Side-chain swaps in a nanobody against a BON domain-containing protein

The starting design is a 119-residue nanobody modelled against a BON domain-containing protein from Actinomycetes. Its CDR3 loop runs along a target loop, while CDR1, CDR2 and nearby framework residues rest against two helical stretches.

The target, possibly one domain of the full protein: MGDLDRYQIRLQGRLDESWSDWFEGFTVTNENGGTTTLTGPVIDQSALHGLLRRVGDLGVTLISVNVLERPTTASPSAPTAPTARSTQP

The starting design: QLQLVESGGGLVQPGGSLRLSCEASGFTVSSHNMYWYRQAPGKQRELVAFIKNDGTIRYADSVKGRFTISRDNAKNTVYLQMNSLRPEDTAIYYCVTPLYEDGWLKAYWGKGTPVTVSS

The two are predicted to dock like this:
């Protein structure tokens, strides 16, 4: 329970700053290719479905939903060590 | 030129009712998703309710059962009927429509109509 899965949600088009609070808790990145990436933690599947419902309610086209691995440090010594548990490199 | 004008706000006692109106010009409300947002002093804006062009309606949990959104296409107007008002409903209420322009989803906002709920 110390770590949440992180998700990357990709949307067609770019989002004006006016919508920034629509996706609280997520980083919104407008990509040069004309897409938007939402990145952030999702506590469970119910929260994921709530996020996807908000995407649909805004009327944007969903491109993809992916689960991301937690970032690892450049150290190769402990690739499976939980970063949230004082095993940070 | 796209314009949204809200009206119907005012001062009301807890338990009272108000009906907000959002009259649109420059576009047809039936072809757009229409949203009500509100912003209380010192707080972030929050979604209250919306009606999509396909007729889909949703409400924020905090207003379900008390607020009703509707649309009158002949008058090009969206309404928010607010019943059983509480002090926490005090805010400026905004009518909003998202619109894609040049690959950007932009938000068009009305000027807002203030609602104060106090005894």

Residues are numbered sequentially along each chain, not by an antibody scheme. The binder's Gly103 and Leu105 form backbone hydrogen bonds with the target loop spanning Arg14 to Asp16. Binder side chains gather around the target's Trp19 and Trp22 on one helix, and around its Asp57 on the other. Every structure here is computed rather than measured, as is every gain, loss or lack of change in binding.

1. What happens with Lys52→Leu in the binder's CDR2, where lysine hydrogen-bonds to the backbone of the target's Gly56? The swap is predicted to improve binding. Leucine gives up that bond and rests against the target's Asp57. A nonpolar side chain may be easier to bury here than a charged one, which must shed water. Leu52 is carried forward.

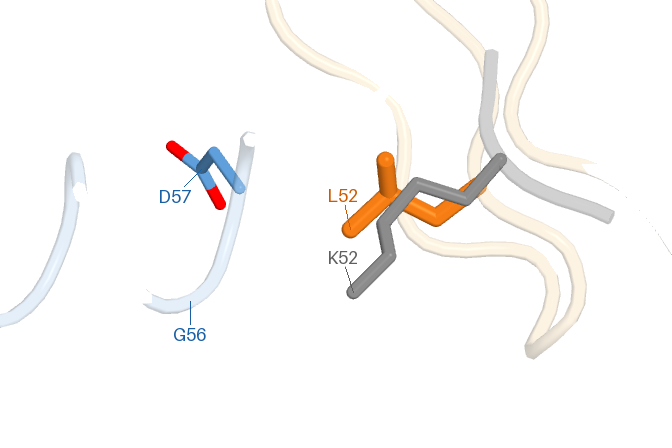
Lys52→Leu is shown with the old side chain in gray, the new one in orange and the target's Gly56 and Asp57 in blue. Only one of the repeated predictions is pictured each time, with dashes for its possible hydrogen bonds; the text goes by what most predictions agree on, which may be fewer bonds.

2. The binder's Leu105, in CDR3, nestles among the target's Leu15, Trp19 and Leu58, so what does Leu105→Gly do? It is predicted to impair binding severely. The mutant cannot be placed reliably on the target, so its contacts are unknown. Glycine probably leaves a hydrophobic hollow empty and may loosen the loop. Leucine stays.

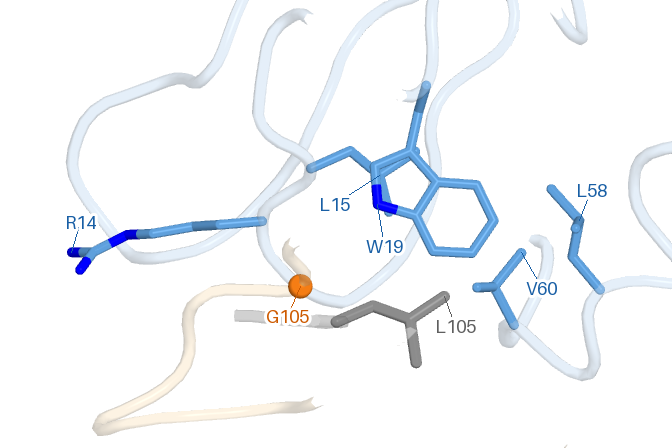
Leu105→Gly appears among the target's Arg14, Leu15, Trp19, Leu58 and Val60.

3. How does Pro98→Gly fare, given that this CDR3 proline lies against the target's Trp19? Binding is predicted to improve, and Gly98 joins Leu52 in the best design so far. Glycine only grazes Trp19, so the contacts do not explain the gain. Perhaps removing the rigid ring lets the loop settle more comfortably.

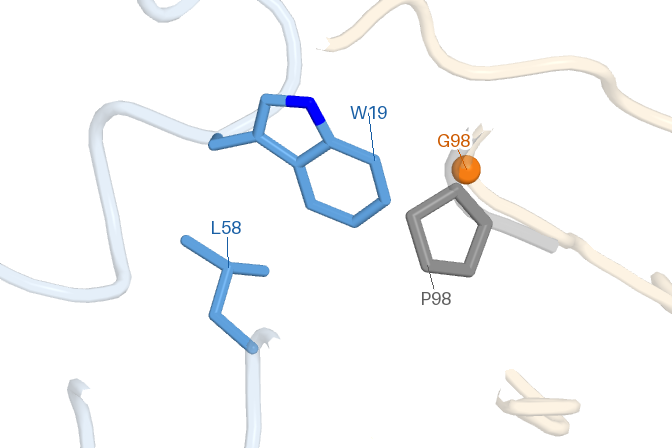
Pro98→Gly is drawn beside the target's Trp19 and Leu58.

4. In CDR1, Tyr35 now touches the target's Trp19 and Trp22 and hydrogen-bonds to the backbone of its Asp57. What comes of Tyr35→Phe? This swap is predicted to impair binding greatly and is dropped. No dependable bound arrangement emerges. Since phenylalanine lacks only the hydroxyl, that group's hydrogen bond is likely an important anchor.

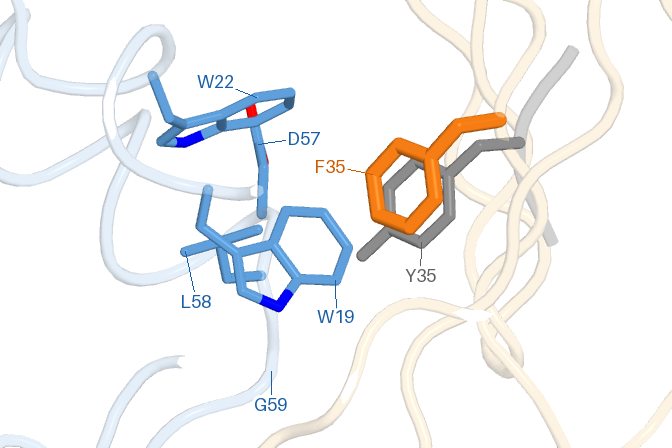
Tyr35→Phe is shown with the target's Trp19, Trp22, Asp57, Leu58 and Gly59.

5. What follows from Trp104→Glu in CDR3, where tryptophan lies across the target's Arg14, Leu15, Asp16 and Asn30? Predicted binding is about the same, and Trp104 is retained. Glutamate touches only Arg14 and Asp16, bringing its negative charge near that of Asp16. Attraction to Arg14 might offset the repulsion, though no salt bridge appears.

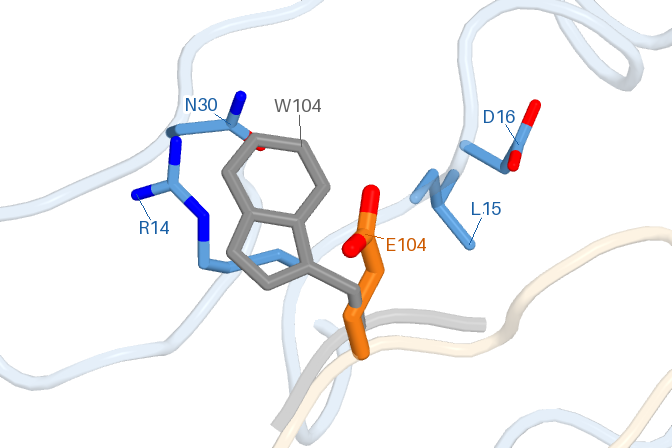
Trp104→Glu is pictured against the target's Arg14, Leu15, Asp16 and Asn30.

6. Besides its hydrophobic contacts, the binder's Leu105 hydrogen-bonds through its backbone to the target's Arg14, Asp16 and Trp19. Where does Leu105→Ala leave the design? It is predicted to impair binding sharply and is not kept. Alanine preserves those bonds but loses the side-chain contacts with the target's Leu15, Trp19 and Leu58. Backbone pairing apparently cannot make up for an unfilled hollow.

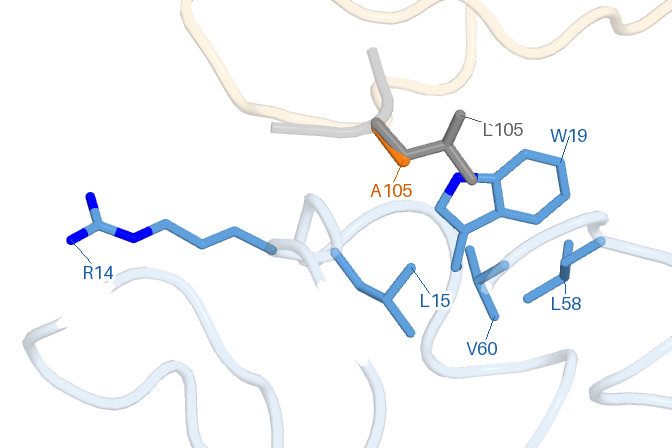
Leu105→Ala is shown near the target's Arg14, Leu15, Trp19 and Leu58.

7. Ala107 in CDR3 sits on the target's Trp19, and its backbone hydrogen-bonds to the target's Asp16. What is the effect of Ala107→Arg? A large impairment of binding is predicted, so alanine remains. Arginine still touches Trp19, bonds to the backbone of the target's Ser18 and forms a salt bridge with its Asp21. Elsewhere, however, the binder's Leu105 loses its backbone bond to Asp16, and its Tyr35 and Tyr37 lose contacts with the target's tryptophans. The long side chain may reach new partners by shifting the interface.

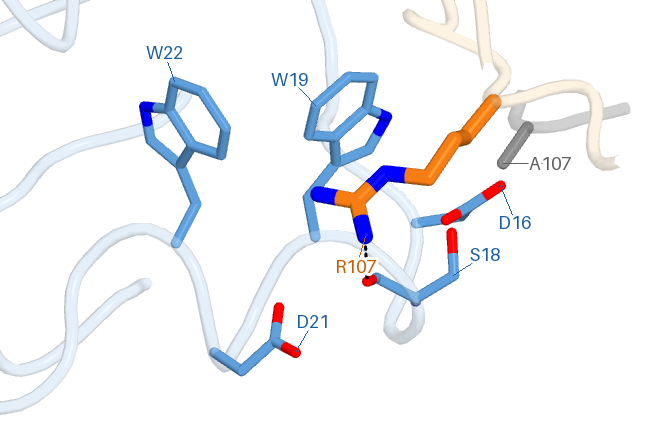
Ala107→Arg appears with the target's Asp16, Ser18, Trp19, Asp21 and Trp22.

8. What about Trp104→Tyr, which changes the binder's ring over the target's Arg14, Leu15, Asp16 and Asn30? The swap is predicted to impair binding heavily and is set aside. Tyrosine keeps all these partners but Asn30. The binder's Tyr35 trades contact with the target's Trp19 for its Asp57, which the binder's Arg58 no longer rests against. These shifts do not clearly explain why tyrosine fares so much worse than glutamate.

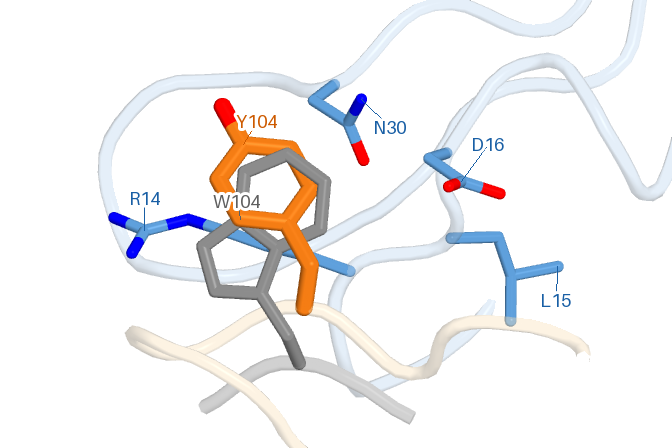
Trp104→Tyr is drawn with the target's Arg14, Leu15, Asp16 and Asn30.

9. Thr97 in CDR3 only brushes the target's Trp19, so how does Thr97→Trp turn out? It is predicted to impair binding, and threonine stays. Despite its size, the new tryptophan has no more than a glancing contact with Trp19. The interface offers no explanation, although the bulky ring could disturb the base of the binder's own loop.

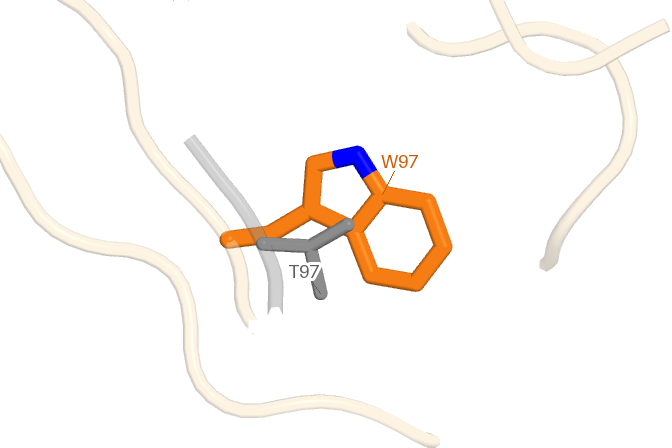
Thr97→Trp is shown with no target residue close enough to be drawn.

10. What does Phe50→Arg bring to CDR2, where phenylalanine leans on the target's Trp22 and Asp57? Binding is predicted to be strongly impaired, and the mutant is discarded. Arginine forms a salt bridge with Asp57 but leaves Trp22. The binder's Tyr37 and Ala107 gain contacts, while its Tyr35, Leu47 and Leu52 lose theirs with the target's Trp19, Trp22 and Asp57, respectively. A charge pair seems a poor substitute for an aromatic ring in this cluster.

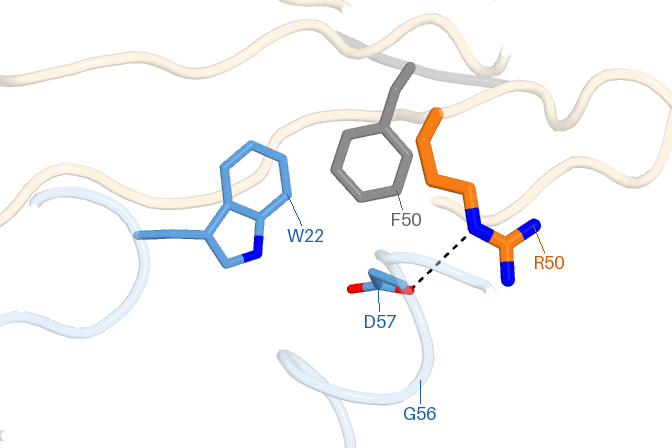
Phe50→Arg is seen beside the target's Trp22, Gly56 and Asp57.

11. The binder's Tyr35 spans the target's Trp19, Trp22 and Asp57 backbone. How does the design respond to Tyr35→Val? The swap is predicted to impair binding severely, leaving tyrosine in place. The modelled complex is too uncertain to read contacts from. Valine, like phenylalanine, has no hydroxyl, and it is probably also too short to cover the tryptophans.

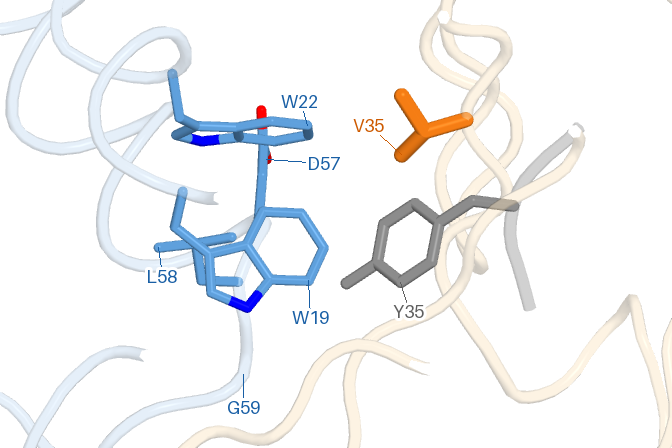
Tyr35→Val appears with the target's Trp19, Trp22, Asp57, Leu58 and Gly59.

12. What results from Leu105→Pro, where the binder pairs with the target's Arg14 and Asp16 backbone and touches its Leu15, Trp19 and Leu58? Proline is predicted to impair binding greatly and is not adopted. The mutant has no trustworthy position on the target. Proline lacks an amide hydrogen and restricts the backbone, so it likely disrupts the pairing while filling less space.

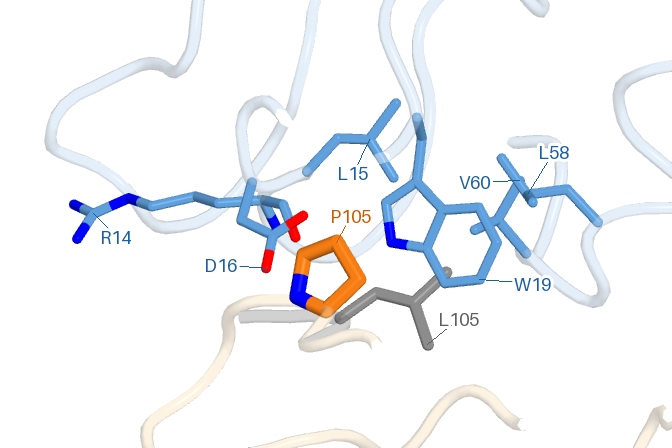
Leu105→Pro is laid onto the earlier design's pose, near the target's Arg14, Leu15, Asp16, Trp19 and Leu58.

13. How does Ala107→Lys play out, replacing the binder's alanine next to the target's Asp16 and Trp19? It is predicted to impair binding, though less than arginine, and Ala107 is kept. Lysine touches the target's Ser18 and Trp19, bonds to the Ser18 backbone and makes a salt bridge with the target's Asp21. Both long, positive side chains add contacts without benefit, suggesting that the cost of accommodating them outweighs the charge pair.

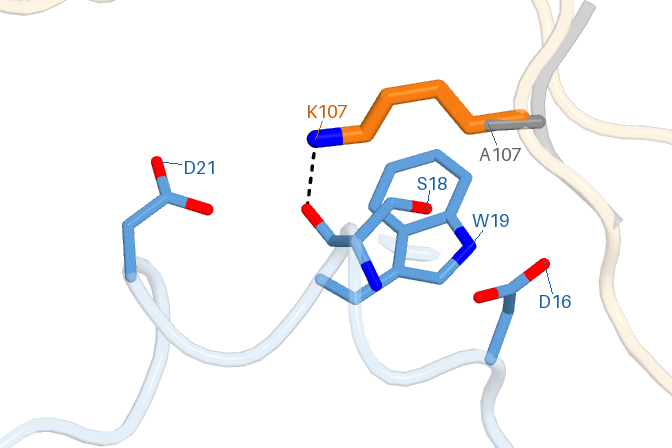
Ala107→Lys is shown alongside the target's Asp16, Ser18, Trp19 and Asp21.

14. What does Thr97→Tyr do, where the binder's threonine scarcely reaches the target's Trp19? This swap is predicted to impair binding and is left behind. Tyrosine also hardly meets Trp19, so the contacts again give no reason. Taken with tryptophan, it suggests that large rings fit poorly at this point in CDR3.

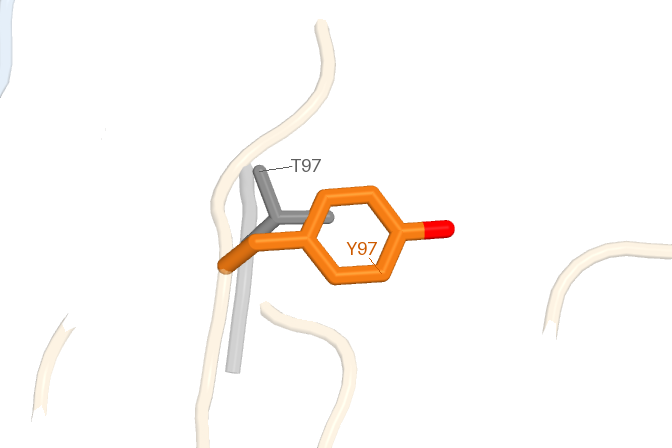
Thr97→Tyr is pictured without target residues, as none lies near enough.

15. And what of Trp104→Val, which puts a small, branched side chain where the binder covers the target's Arg14, Leu15, Asp16 and Asn30? Valine is predicted to impair binding, so tryptophan stays. The Asn30 contact goes, and amid other rearrangements the binder's Leu52 leaves the target's Asp57. Yet glutamate also loses Asn30 at no evident cost, so neither that contact nor size alone accounts for this position.

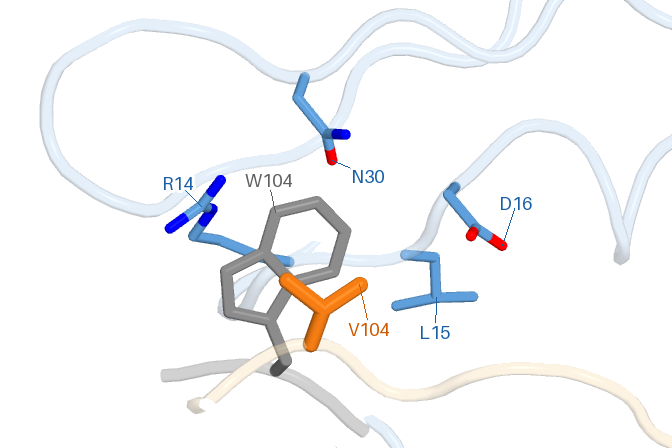
Trp104→Val is drawn next to the target's Arg14, Leu15, Asp16 and Asn30.

16. What happens with Leu105→Tyr, where the binder's leucine meets the target's Leu15, Trp19 and Leu58? The swap is predicted to improve binding, and this mutant becomes the best design so far. Tyrosine preserves those contacts and the backbone bonds, extends to the target's Gly59 and Val60, and hydrogen-bonds to the Leu58 backbone. The binder's Tyr35 also bonds to that backbone while leaving Trp19, and its Trp104 parts from the target's Asn30. The ring probably fills the hollow more fully, with a polar partner for its hydroxyl.

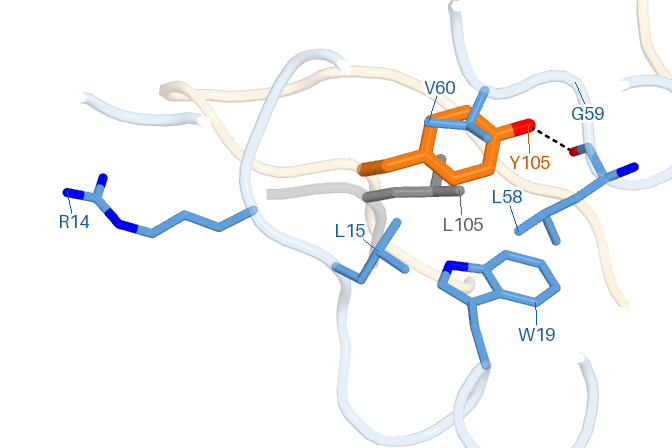
Leu105→Tyr appears among the target's Arg14, Leu15, Trp19, Leu58, Gly59 and Val60.

17. Tyr100 in CDR3 now rests on the target's Gln12 and Val60 and hydrogen-bonds to the backbone of its Gln12 and Thr61. How does Tyr100→His fare? It is predicted to impair binding, and tyrosine is retained. Histidine merely skims the target's Gly59, which the binder's Tyr105 stops touching. The shorter side chain presumably cannot reach tyrosine's backbone partners.

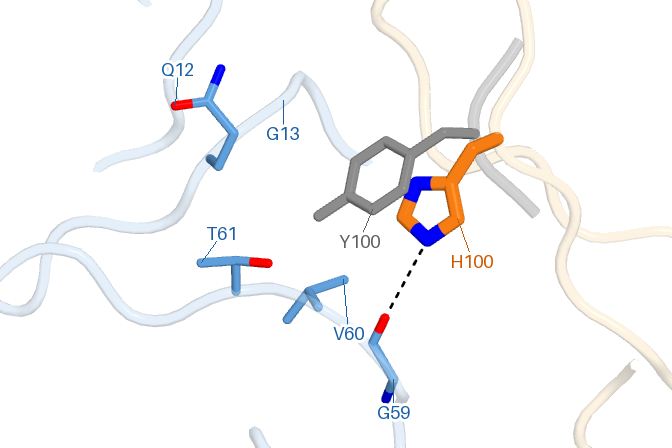
Tyr100→His is shown with the target's Gln12, Gly13, Gly59, Val60 and Thr61.

The best design overall carries Lys52→Leu, Pro98→Gly and Leu105→Tyr. Together they are predicted to improve binding greatly over the start, and the interface is modelled with confidence.

Its sequence: QLQLVESGGGLVQPGGSLRLSCEASGFTVSSHNMYWYRQAPGKQRELVAFILNDGTIRYADSVKGRFTISRDNAKNTVYLQMNSLRPEDTAIYYCVTGLYEDGWYKAYWGKGTPVTVSS

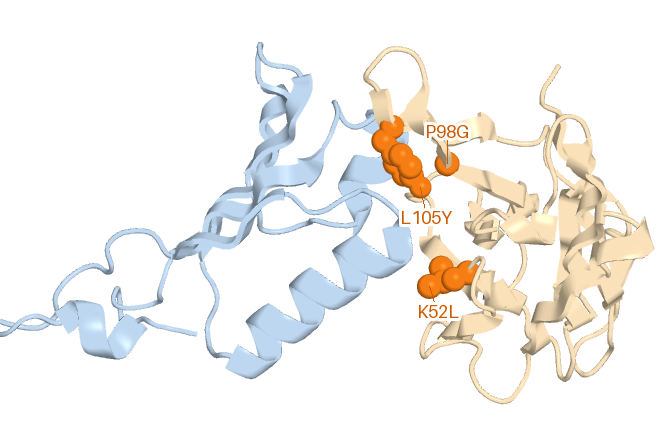
The final complex shows the target in pale blue and the binder in pale orange, with side chains that differ from the start as orange spheres.

Against this target, the predictions favor a binder that covers hydrophobic surface while hydrogen-bonding to exposed backbone. The binder's positions 35 and 105 appear central. Position 35 wants tyrosine, with its ring on the target's Trp22 and its hydroxyl at the backbone of the target's Asp57 and Leu58. Position 105 wants a backbone free to pair with the target's Arg14 and Asp16, plus a large side chain among its Leu15, Trp19 and Leu58, with tyrosine ahead of leucine. Around these, the binder does best with a long-reaching Tyr100, an aromatic Phe50, a nonpolar Leu52 and small residues at 97, 98 and 107. Position 104 follows no simple rule, accepting tryptophan or glutamate more readily than valine or tyrosine.

The predictions argue against removing the hydroxyl at 35, placing glycine, alanine or proline at 105, shortening Tyr100 to histidine, or putting large rings at 97. They also disfavor reaching for the target's aspartates with positive charges at 50 or 107, where salt bridges form but expected binding still falls.